Student: How does an antibody grip a surface where exposed hydrophobic side chains lie among acids and arginines? My target is the FAD assembly factor SdhE from Pseudomonas syringae pv. syringae.

Its sequence is: MVEDVELNRLYWHSRRGMLELDVLLVPFVREVYPHLNDVDRDLYRRLLTCEDQDMFGWFMQRAESEDAELQRMVRMILDRVQPQ

The starting Fv is: VH: QITLKESGPTLVKPTQTLTLTCSFSGFSLNTKGVGVGWIRQPPGKALEWLALIYWDGRKRHTTSLKTRLTISKDTSKNQVVLTMTNMDPVDTATYYCARYNAGLPDDPHLDEIWGQGTTVTVSS VL: ELVLTQPPSVSAAPGQKVTISCSGSSSEIKGTLVSWYQQLPGTAPKLLIYDSDLRASGIPDRFSGSKSGTSATLGITGLQTGDEADYYCGTLETKDIQLVFGGGTELTVL

Computed backbone of the complex, before any changes:
Amino acid sequence: MVEDVELNRLYWHSRRGMLELDVLLVPFVREVYPHLNDVDRDLYRRLLTCEDQDMFGWFMQRAESEDAELQRMVRMILDRVQPQ
Amino acid sequence: QITLKESGPTLVKPTQTLTLTCSFSGFSLNTKGVGVGWIRQPPGKALEWLALIYWDGRKRHTTSLKTRLTISKDTSKNQVVLTMTNMDPVDTATYYCARYNAGLPDDPHLDEIWGQGTTVTVSS
Amino acid sequence: ELVLTQPPSVSAAPGQKVTISCSGSSSEIKGTLVSWYQQLPGTAPKLLIYDSDLRASGIPDRFSGSKSGTSATLGITGLQTGDEADYYCGTLETKDIQLVFGGGTELTVL
């Protein structure tokens, strides 16, 4: 009940209105986030507070976050679609 | 009420450049989360996505046609323009523009509104 | 390059249920979001389902979507003659960030 409300809020916060981000974040929040431990859930929520411009650079692999934890989350999201 | 309408030539000769205009009302292309894209459908065939321009001016093009396509916007006129070079008879299709709204936290509604389409024939 | 495969046609009687499948190449379907479109004769396509299982605004709940593994499914219950249309699946290809459509499925209500 409360978790479902929070997941719905996170779903809409995961939608950035950019195909490059939405193609990665929306499936992740729906399919992976519910199964993360509390540490990684908090980390994902923190990632969503970042600016779209910064996330665009990280997910397009043009730059890395200076925050090692945020970069770990970025890598986790990318690994889901890149390993083929 | 949101509406989009495609306009441009209905007949184009091979090698010519096609320019299509999407004129819209009921929304602003400056609104975060909003984009306008182009899709085409050859007679009796499947839909083919062509290009998209975001509210902030960033653009995406289908990779197979990237060198032939240009998309731009004029927010003051509520228009998006698609240009496609070196037209060929295989490019004969109905061309649609569509508004995409991603649904952001302040307005969590995703929708797509399509224009009625304009048919372009490429023939000598 | 991602290819989405749909059956060319399906049919069923009024009041019945149909499903329409959309299968992607195995290497590219994981982690994608599938959309479904209805194209009534002579009209522009209309979004039915986004993000694999969410209904677009104004779409009745007899339309449903799901995704499992390498395929997605559109379900239509309580078929009506007005449901006769072409149905397309679409998804965002993650490598090139472009929308790809399936070949379409013609639904006949007999």
């Amino acid at each position: 009940m409360v978790e479902d409300v929070e997941l719905n809020r996170l779903y809409w916060h995961s939608r950035r209105g950019m195909l490059e981000l939405d193609v990665l974040l929306v499936p992740f929040v729906r399919e992976v986030y519910p199964h993360l431990n509390d540490v990684d859930r908090d980390l994902y929520r923190r990632l969503l507070t970042c600016e779209d411009q910064d996330m665009f650079g990280w997910f397009m692999q043009r730059a890395e976050s200076e925050d090692a934890e945020l970069q770990r989350m970025v890598r986790m999201i990318l690994d889901r679609v890149q390993p083929q | 009420q949101i509406t989009l309408k495609e306009s441009g030539p209905t007949l184009v000769k091979p090698t010519q450049t096609l320019t299509l205009t999407c004129s819209f009302s009921g929304f602003s292309l400056n609104t975060k989360g909003v984009g306008v894209g182009w899709i085409r459908q050859p007679p009796g065939k499947a839909l083919e996505w062509l290009a998209l321009i975001y509210w902030d001016g960033r653009k995406r093009h289908t990779t197979s046609l990237k060198t032939r396509l240009t998309i731009s916007k004029d927010t003051s006129k509520n228009q998006v323009v698609l240009t496609m070079t070196n037209m060929d008879p295989v490019d004969t299709a109905t061309y649609y523009c569509a508004r995409y709204n991603a649904g952001l936290p302040d307005d969590p509604h995703l929708d797509e509104i399509w224009g009625q389409g304009t048919t372009v024939t490429v023939s000598s | 390059e991602l290819v989405l495969t749909q059956p060319p046609s399906v049919s069923a009687a009024p009041g019945q249920k149909v499903t329409i499948s959309c299968s992607g190449s195995s290497s590219e379907i994981k982690g994608t979001l599938v959309s479904w479109y209805q194209q009534l004769p002579g009209t522009a396509p209309k979004l039915l389902i986004y993000d694999s299982d969410l209904r677009a605004s104004g779409i009745p709940d007899r339309f449903s979507g799901s995704k499992s593994g390498t395929s997605a499914t559109l379900g239509i219950t309580g078929l009506q003659t007005g449901d006769e249309a072409d149905y397309y699946c679409g998804t965002l290809e993650t490598k090139d960030i472009q929308l790809v459509f399936g070949g379409g499925t013609e639904l006949t209500v007999l």

Tutor: It has to cover the greasy patches without stranding their charged neighbours. All structures and binding outcomes here come from computation, not experiment. H: and L: mark the antibody's heavy and light chains, each numbered sequentially; unprefixed residues are the target's. Each variant is compared with the parent, the best design so far.

Student: Take L: leucine 33 to tyrosine, in CDR-L1. The leucine rests on Val26 and Pro27.

Tutor: Computed binding is about level, so the parent stays. The ring covers Val23 and Pro27, apparently trading one hydrophobic contact for another.

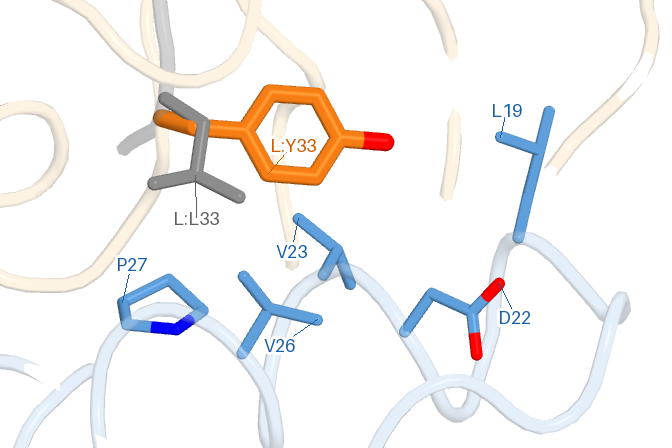
L: leucine 33 to tyrosine, with the old side chain gray, the new one orange, and target residues including Val23, Val26 and Pro27 blue. These views use one predicted model apiece and draw its polar contacts as dashes; only those that persist from model to model count as bonds in the text.

Student: And H: arginine 60 to threonine? This CDR-H2 arginine forms a salt bridge with Glu20.

Tutor: The prediction hardly moves, and the arginine stays. Threonine makes no lasting contact, suggesting that the bridge adds little overall.

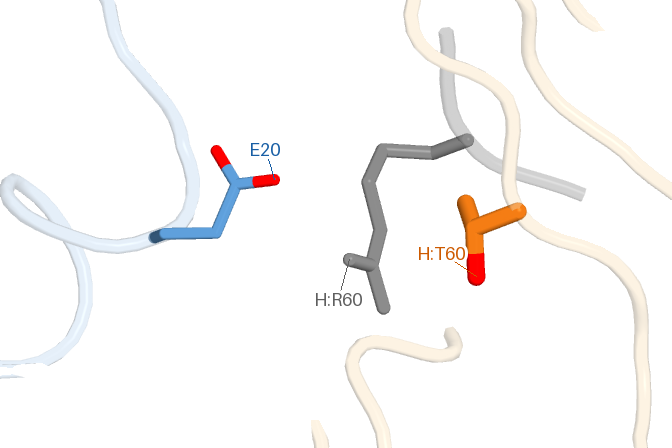
H: arginine 60 to threonine, beside Glu20.

Student: What about L: glycine 31 to tyrosine, in CDR-L1? The glycine only grazes Val23, Pro27, Glu31 and Arg80.

Tutor: It comes out ahead in the prediction and becomes the parent. The tyrosine lies against Arg80 and hydrogen-bonds to it through its own backbone, probably securing a loosely held edge.

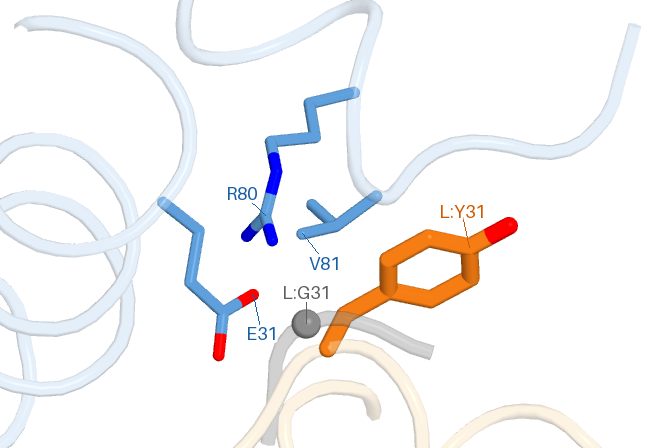
L: glycine 31 to tyrosine, with Glu31, Arg80 and Val81.

Student: Now H: lysine 59 to histidine, H: proline 105 to phenylalanine and H: leucine 110 to phenylalanine. The lysine has no steady partner; in CDR-H3, the proline touches His13, and the leucine Trp12 and Arg15.

Tutor: Computed binding goes down sharply. No reliable pose emerges, so contacts cannot explain the loss.

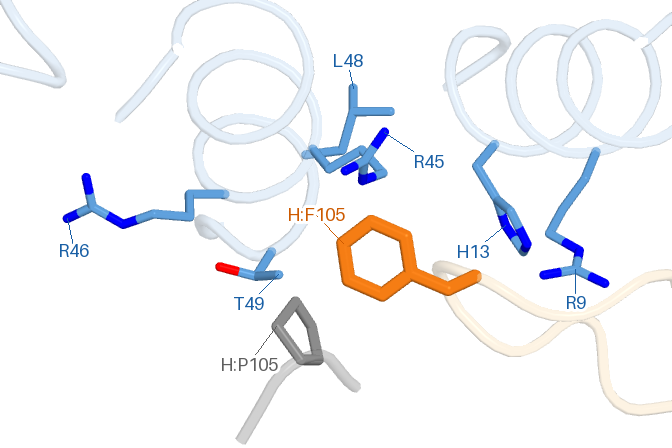
H: proline 105 to phenylalanine, with the old binder overlaid on the new pose, near Arg9, His13 and Arg45.

Student: What of L: isoleucine 97 to arginine? From CDR-L3, the isoleucine contacts Leu19, Glu20 and Met60.

Tutor: That comes out behind in the prediction. Arginine keeps Glu20 and Met60 and hydrogen-bonds to the Phe59 backbone, but leaves Leu19, which probably prefers a nonpolar neighbour.

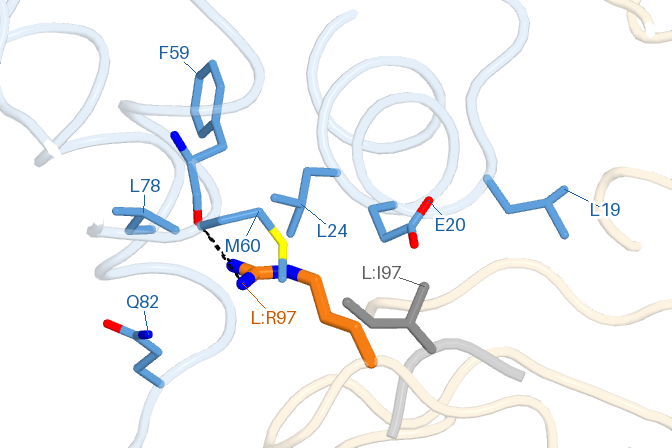
L: isoleucine 97 to arginine, among Leu19, Glu20, Phe59 and Met60.

Student: And L: tyrosine 31 to glutamate, replacing the ring on Arg80?

Tutor: Computed binding is roughly unchanged, and tyrosine stays. Glutamate retains the backbone hydrogen bond and lies along Arg80 and Val81, so a ring seems unnecessary here.

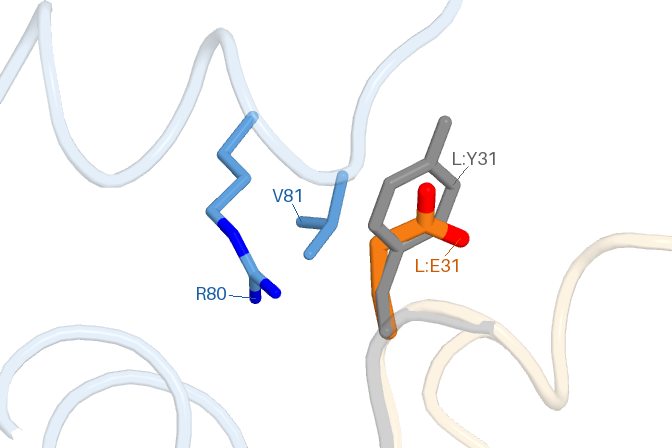
L: tyrosine 31 to glutamate, beside Arg80 and Val81.

Student: In CDR-H3, H:Ala102 sits against Arg15. What does H: alanine 102 to glutamate do?

Tutor: Computed binding goes down. Glutamate gains a salt bridge and a backbone hydrogen bond to Arg15 and touches Gly17, but also approaches Asp22. Repulsion or crowding may outweigh the gains.

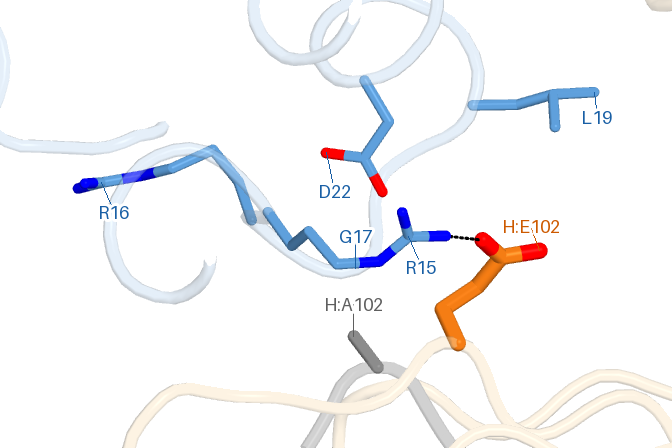
H: alanine 102 to glutamate, with Arg15, Gly17 and Asp22.

Student: Consider H: leucine 52 to isoleucine with L: aspartate 51 to glutamine. The leucine touches Leu19; the CDR-L2 aspartate pairs with Arg15 and hydrogen-bonds to Tyr11 and Arg30.

Tutor: The pair falls behind in the prediction. Isoleucine scarcely reaches Leu19, while glutamine contacts Val26 and Arg30 but gives up Tyr11 and Arg15. The lost charge is a plausible cause, though neither mutation is isolated.

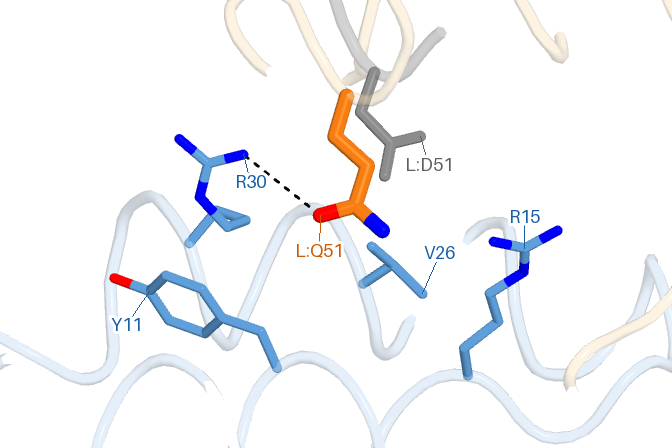
L: aspartate 51 to glutamine, among Tyr11, Arg15, Val26 and Arg30.

Student: How about H: alanine 102 to tryptophan with L: tyrosine 31 to aspartate, at the Arg15 and Arg80 contacts respectively?

Tutor: Computed binding drops, although tryptophan reaches Gly17 and Leu19 and aspartate forms a salt bridge with Arg80. H:Tyr54 and H:Arg60 lose packing against Glu20, so the bulky ring may disturb its neighbours.

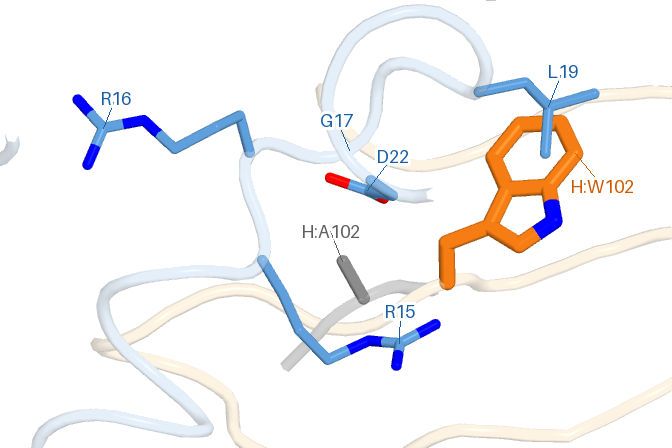
H: alanine 102 to tryptophan, near Arg15, Gly17 and Leu19.

Student: And H: alanine 102 to glutamate, L: leucine 92 to threonine and L: threonine 94 to histidine? The alanine meets Arg15; in CDR-L3, the leucine covers Leu19 and Val23, and the threonine Val23.

Tutor: This variant comes out far behind in the prediction, with no trustworthy pose to show why.

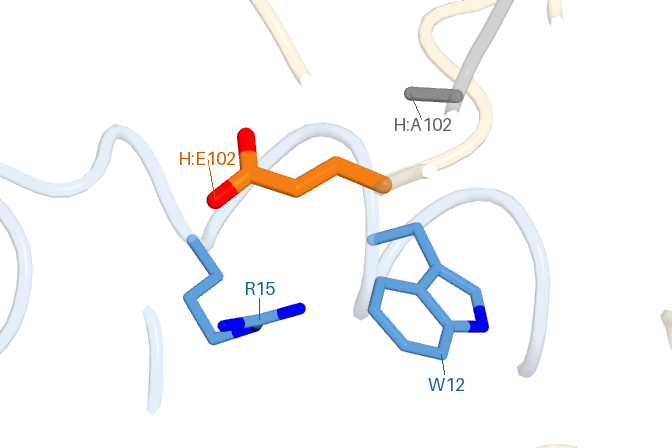
H: alanine 102 to glutamate, with the old binder overlaid on the new pose, near Trp12 and Arg15.

Student: Take H: arginine 60 to tyrosine with L: lysine 30 to arginine. H:Arg60 pairs with Glu20, and the lysine brushes Glu31.

Tutor: Computed binding goes up, and both mutations enter the parent. H:Tyr60 lies across Leu19 and Glu20, hydrogen-bonding to the former's backbone and to the latter. L:Arg30 makes only glancing contact, so the likelier contributor is tyrosine, whose ring and hydroxyl suit this half-greasy, half-polar spot.

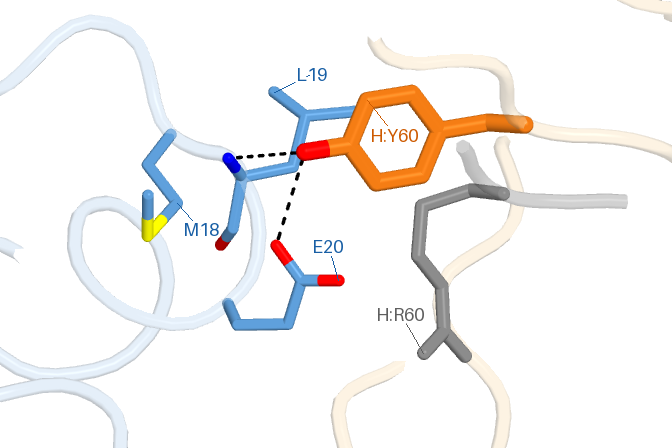
H: arginine 60 to tyrosine, with Met18, Leu19 and Glu20.

Student: What about H: tyrosine 60 to serine, L: tyrosine 31 to lysine and L: leucine 92 to valine? The old residues cover, in order, Leu19 and Glu20, Arg80 and Val81, and Leu19 and Val23.

Tutor: Computed binding falls steeply. Serine and lysine hold nothing steadily, and valine keeps only Leu19. Shorter side chains probably leave gaps, and Arg80 may repel the lysine.

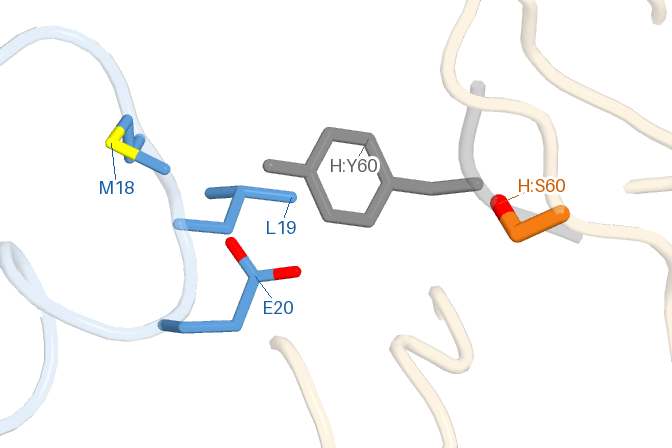
H: tyrosine 60 to serine, with Met18, Leu19 and Glu20.

Student: And H: arginine 58 to tyrosine with H: tyrosine 60 to threonine? The arginine holds Met18 and the Gly17 backbone, next to H:Tyr60 on Leu19 and Glu20.

Tutor: It comes out behind in the prediction. H:Tyr58 reaches Leu19 and Glu20 while threonine loses touch. The relocated ring lacks the old hydrogen bonds, which may explain the shortfall.

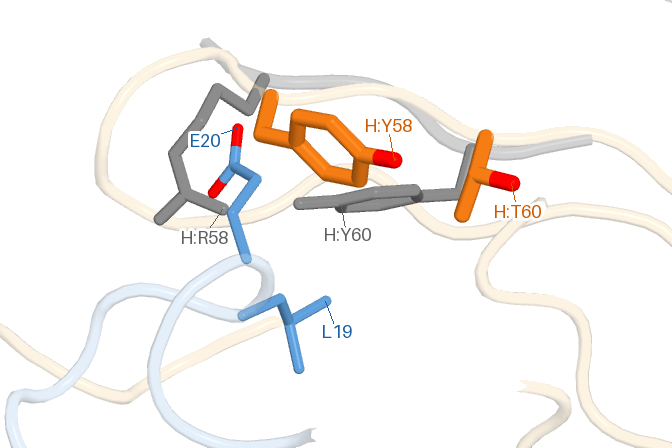
H: arginine 58 to tyrosine and H: tyrosine 60 to threonine, with the old binder overlaid on the new pose, near Leu19 and Glu20.

Student: Now H: tyrosine 60 to valine, H: leucine 104 to glycine and L: leucine 92 to threonine. H:Leu104 leans on Arg16; the others cover Leu19, Glu20 and Val23.

Tutor: Computed binding goes down. Valine and glycine merely skim the target, and threonine keeps only Val23. Thinner cover over Leu19 and Glu20 is a possible cause.

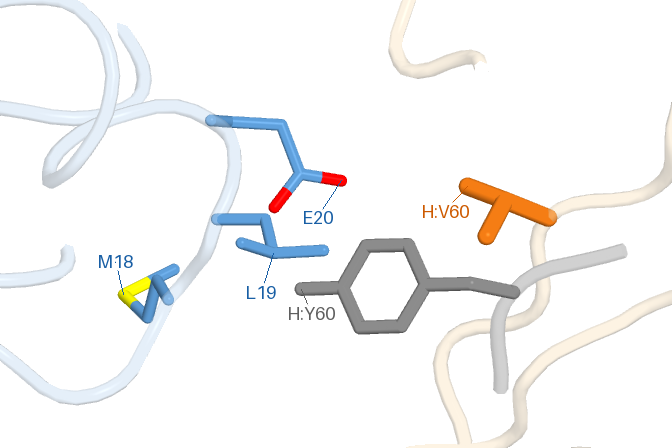
H: tyrosine 60 to valine, with Met18, Leu19 and Glu20.

Student: What of H: alanine 102 to glutamine? In this parent, the alanine grazes Arg15 and Gly17.

Tutor: It lands slightly behind in the prediction. Glutamine hydrogen-bonds to Asp22 and, through its backbone, to Arg15, but H:Tyr60 loses its bond to Leu19. Even uncharged bulk seems awkward here.

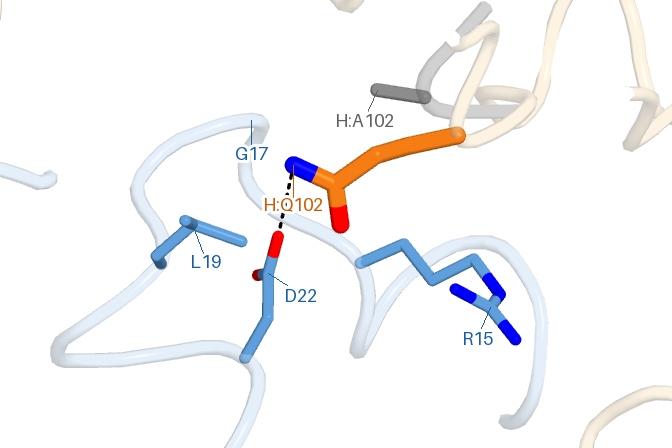
H: alanine 102 to glutamine, near Arg15, Gly17 and Asp22.

Student: Consider H: tyrosine 60 to threonine, L: leucine 92 to threonine and L: threonine 94 to histidine. Together the old residues cover Leu19, Glu20 and Val23.

Tutor: The prediction puts it far behind. Histidine reaches Val23, Leu24 and Val81, but neither new threonine sits firmly on Leu19. The added reach apparently cannot compensate, and may itself be unhelpful.

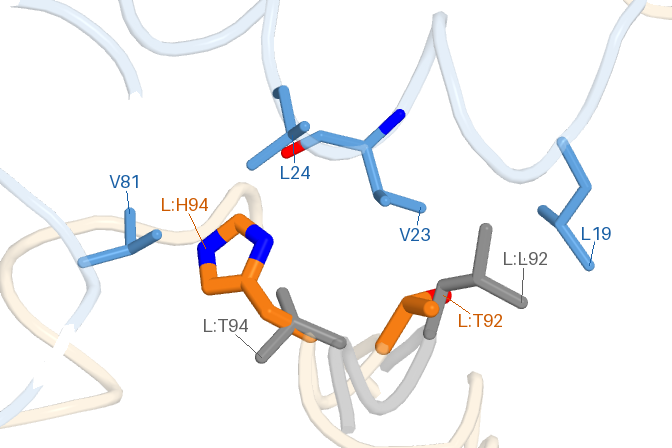
L: threonine 94 to histidine and L: leucine 92 to threonine, among Leu19, Val23, Leu24 and Val81.

Student: And H: tyrosine 60 to tryptophan with L: isoleucine 97 to valine? Both old residues contact Leu19 and Glu20.

Tutor: Computed binding goes down a long way. Tryptophan covers both but makes neither hydrogen bond, and valine retains only Leu19. The missing hydroxyl, the shorter reach or both could be responsible.

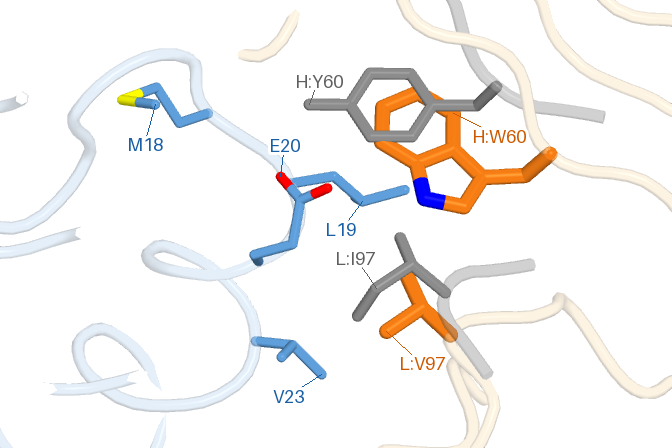
H: tyrosine 60 to tryptophan and L: isoleucine 97 to valine, around Leu19 and Glu20.

Student: What about H: leucine 104 to glycine, H: leucine 110 to tyrosine and L: leucine 92 to isoleucine? The first rests on Arg16, the second brushes Trp12 and Arg15, and the third covers Leu19 and Val23.

Tutor: This comes out ahead in the prediction and becomes the parent. Tyrosine settles against Trp12 and Arg15, while glycine makes little contact and isoleucine keeps Val23. Aromatic rings suit tryptophan and arginine neighbours, a plausible source of the gain, though no variant isolates it.

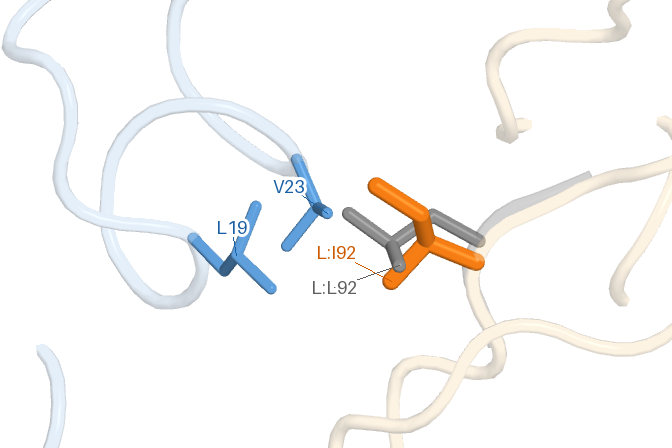
L: leucine 92 to isoleucine, beside Leu19 and Val23.

Student: Which design is best overall?

Tutor: That one, with H:Tyr60, H:Gly104, H:Tyr110, L:Arg30, L:Tyr31 and L:Ile92. It comes out far ahead of the start in the prediction, with moderate confidence in the modelled interface.

Its sequence is: VH: QITLKESGPTLVKPTQTLTLTCSFSGFSLNTKGVGVGWIRQPPGKALEWLALIYWDGRKYHTTSLKTRLTISKDTSKNQVVLTMTNMDPVDTATYYCARYNAGGPDDPHYDEIWGQGTTVTVSS VL: ELVLTQPPSVSAAPGQKVTISCSGSSSEIRYTLVSWYQQLPGTAPKLLIYDSDLRASGIPDRFSGSKSGTSATLGITGLQTGDEADYYCGTIETKDIQLVFGGGTELTVL

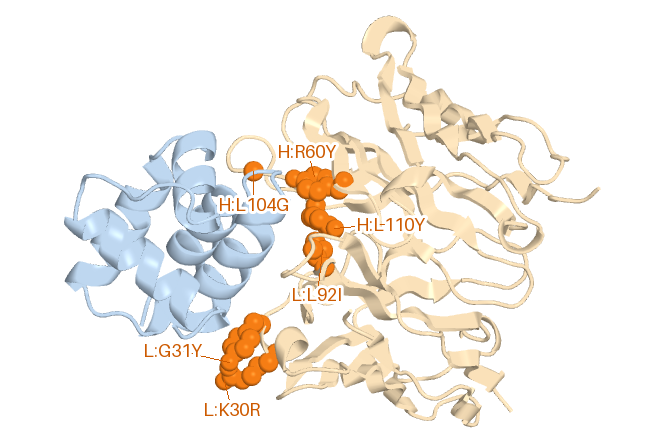
The final complex, with the target pale blue, the binder pale orange and side chains that differ from the start as orange spheres.

Student: So what does this target want from a binder?

Tutor: The predictions favor close cover of the stretch from Gly17 to Val23. H:Tyr60 supplies a ring and hydrogen bonds at Leu19 and Glu20, supported by H:Tyr54, H:Trp55 and H:Arg58, with aliphatic side chains at L:92 and L:97 and a compact threonine at L:94.

On the flanks, they favor tyrosine or glutamate at L:31 against Arg80. The best design also sets H:Tyr110 against Trp12 and Arg15, and keeps L:Asp51 and L:Asp53 paired with Arg15 and Arg30.

They disfavor enlarging H:Ala102 or putting arginine at L:97. Variants that replace H:Tyr60, shrink L:92 or neutralize L:Asp51 also trail, though always with other mutations present. Fit appears to count for more than added charge pairs, since a new salt bridge can accompany a fall in computed binding.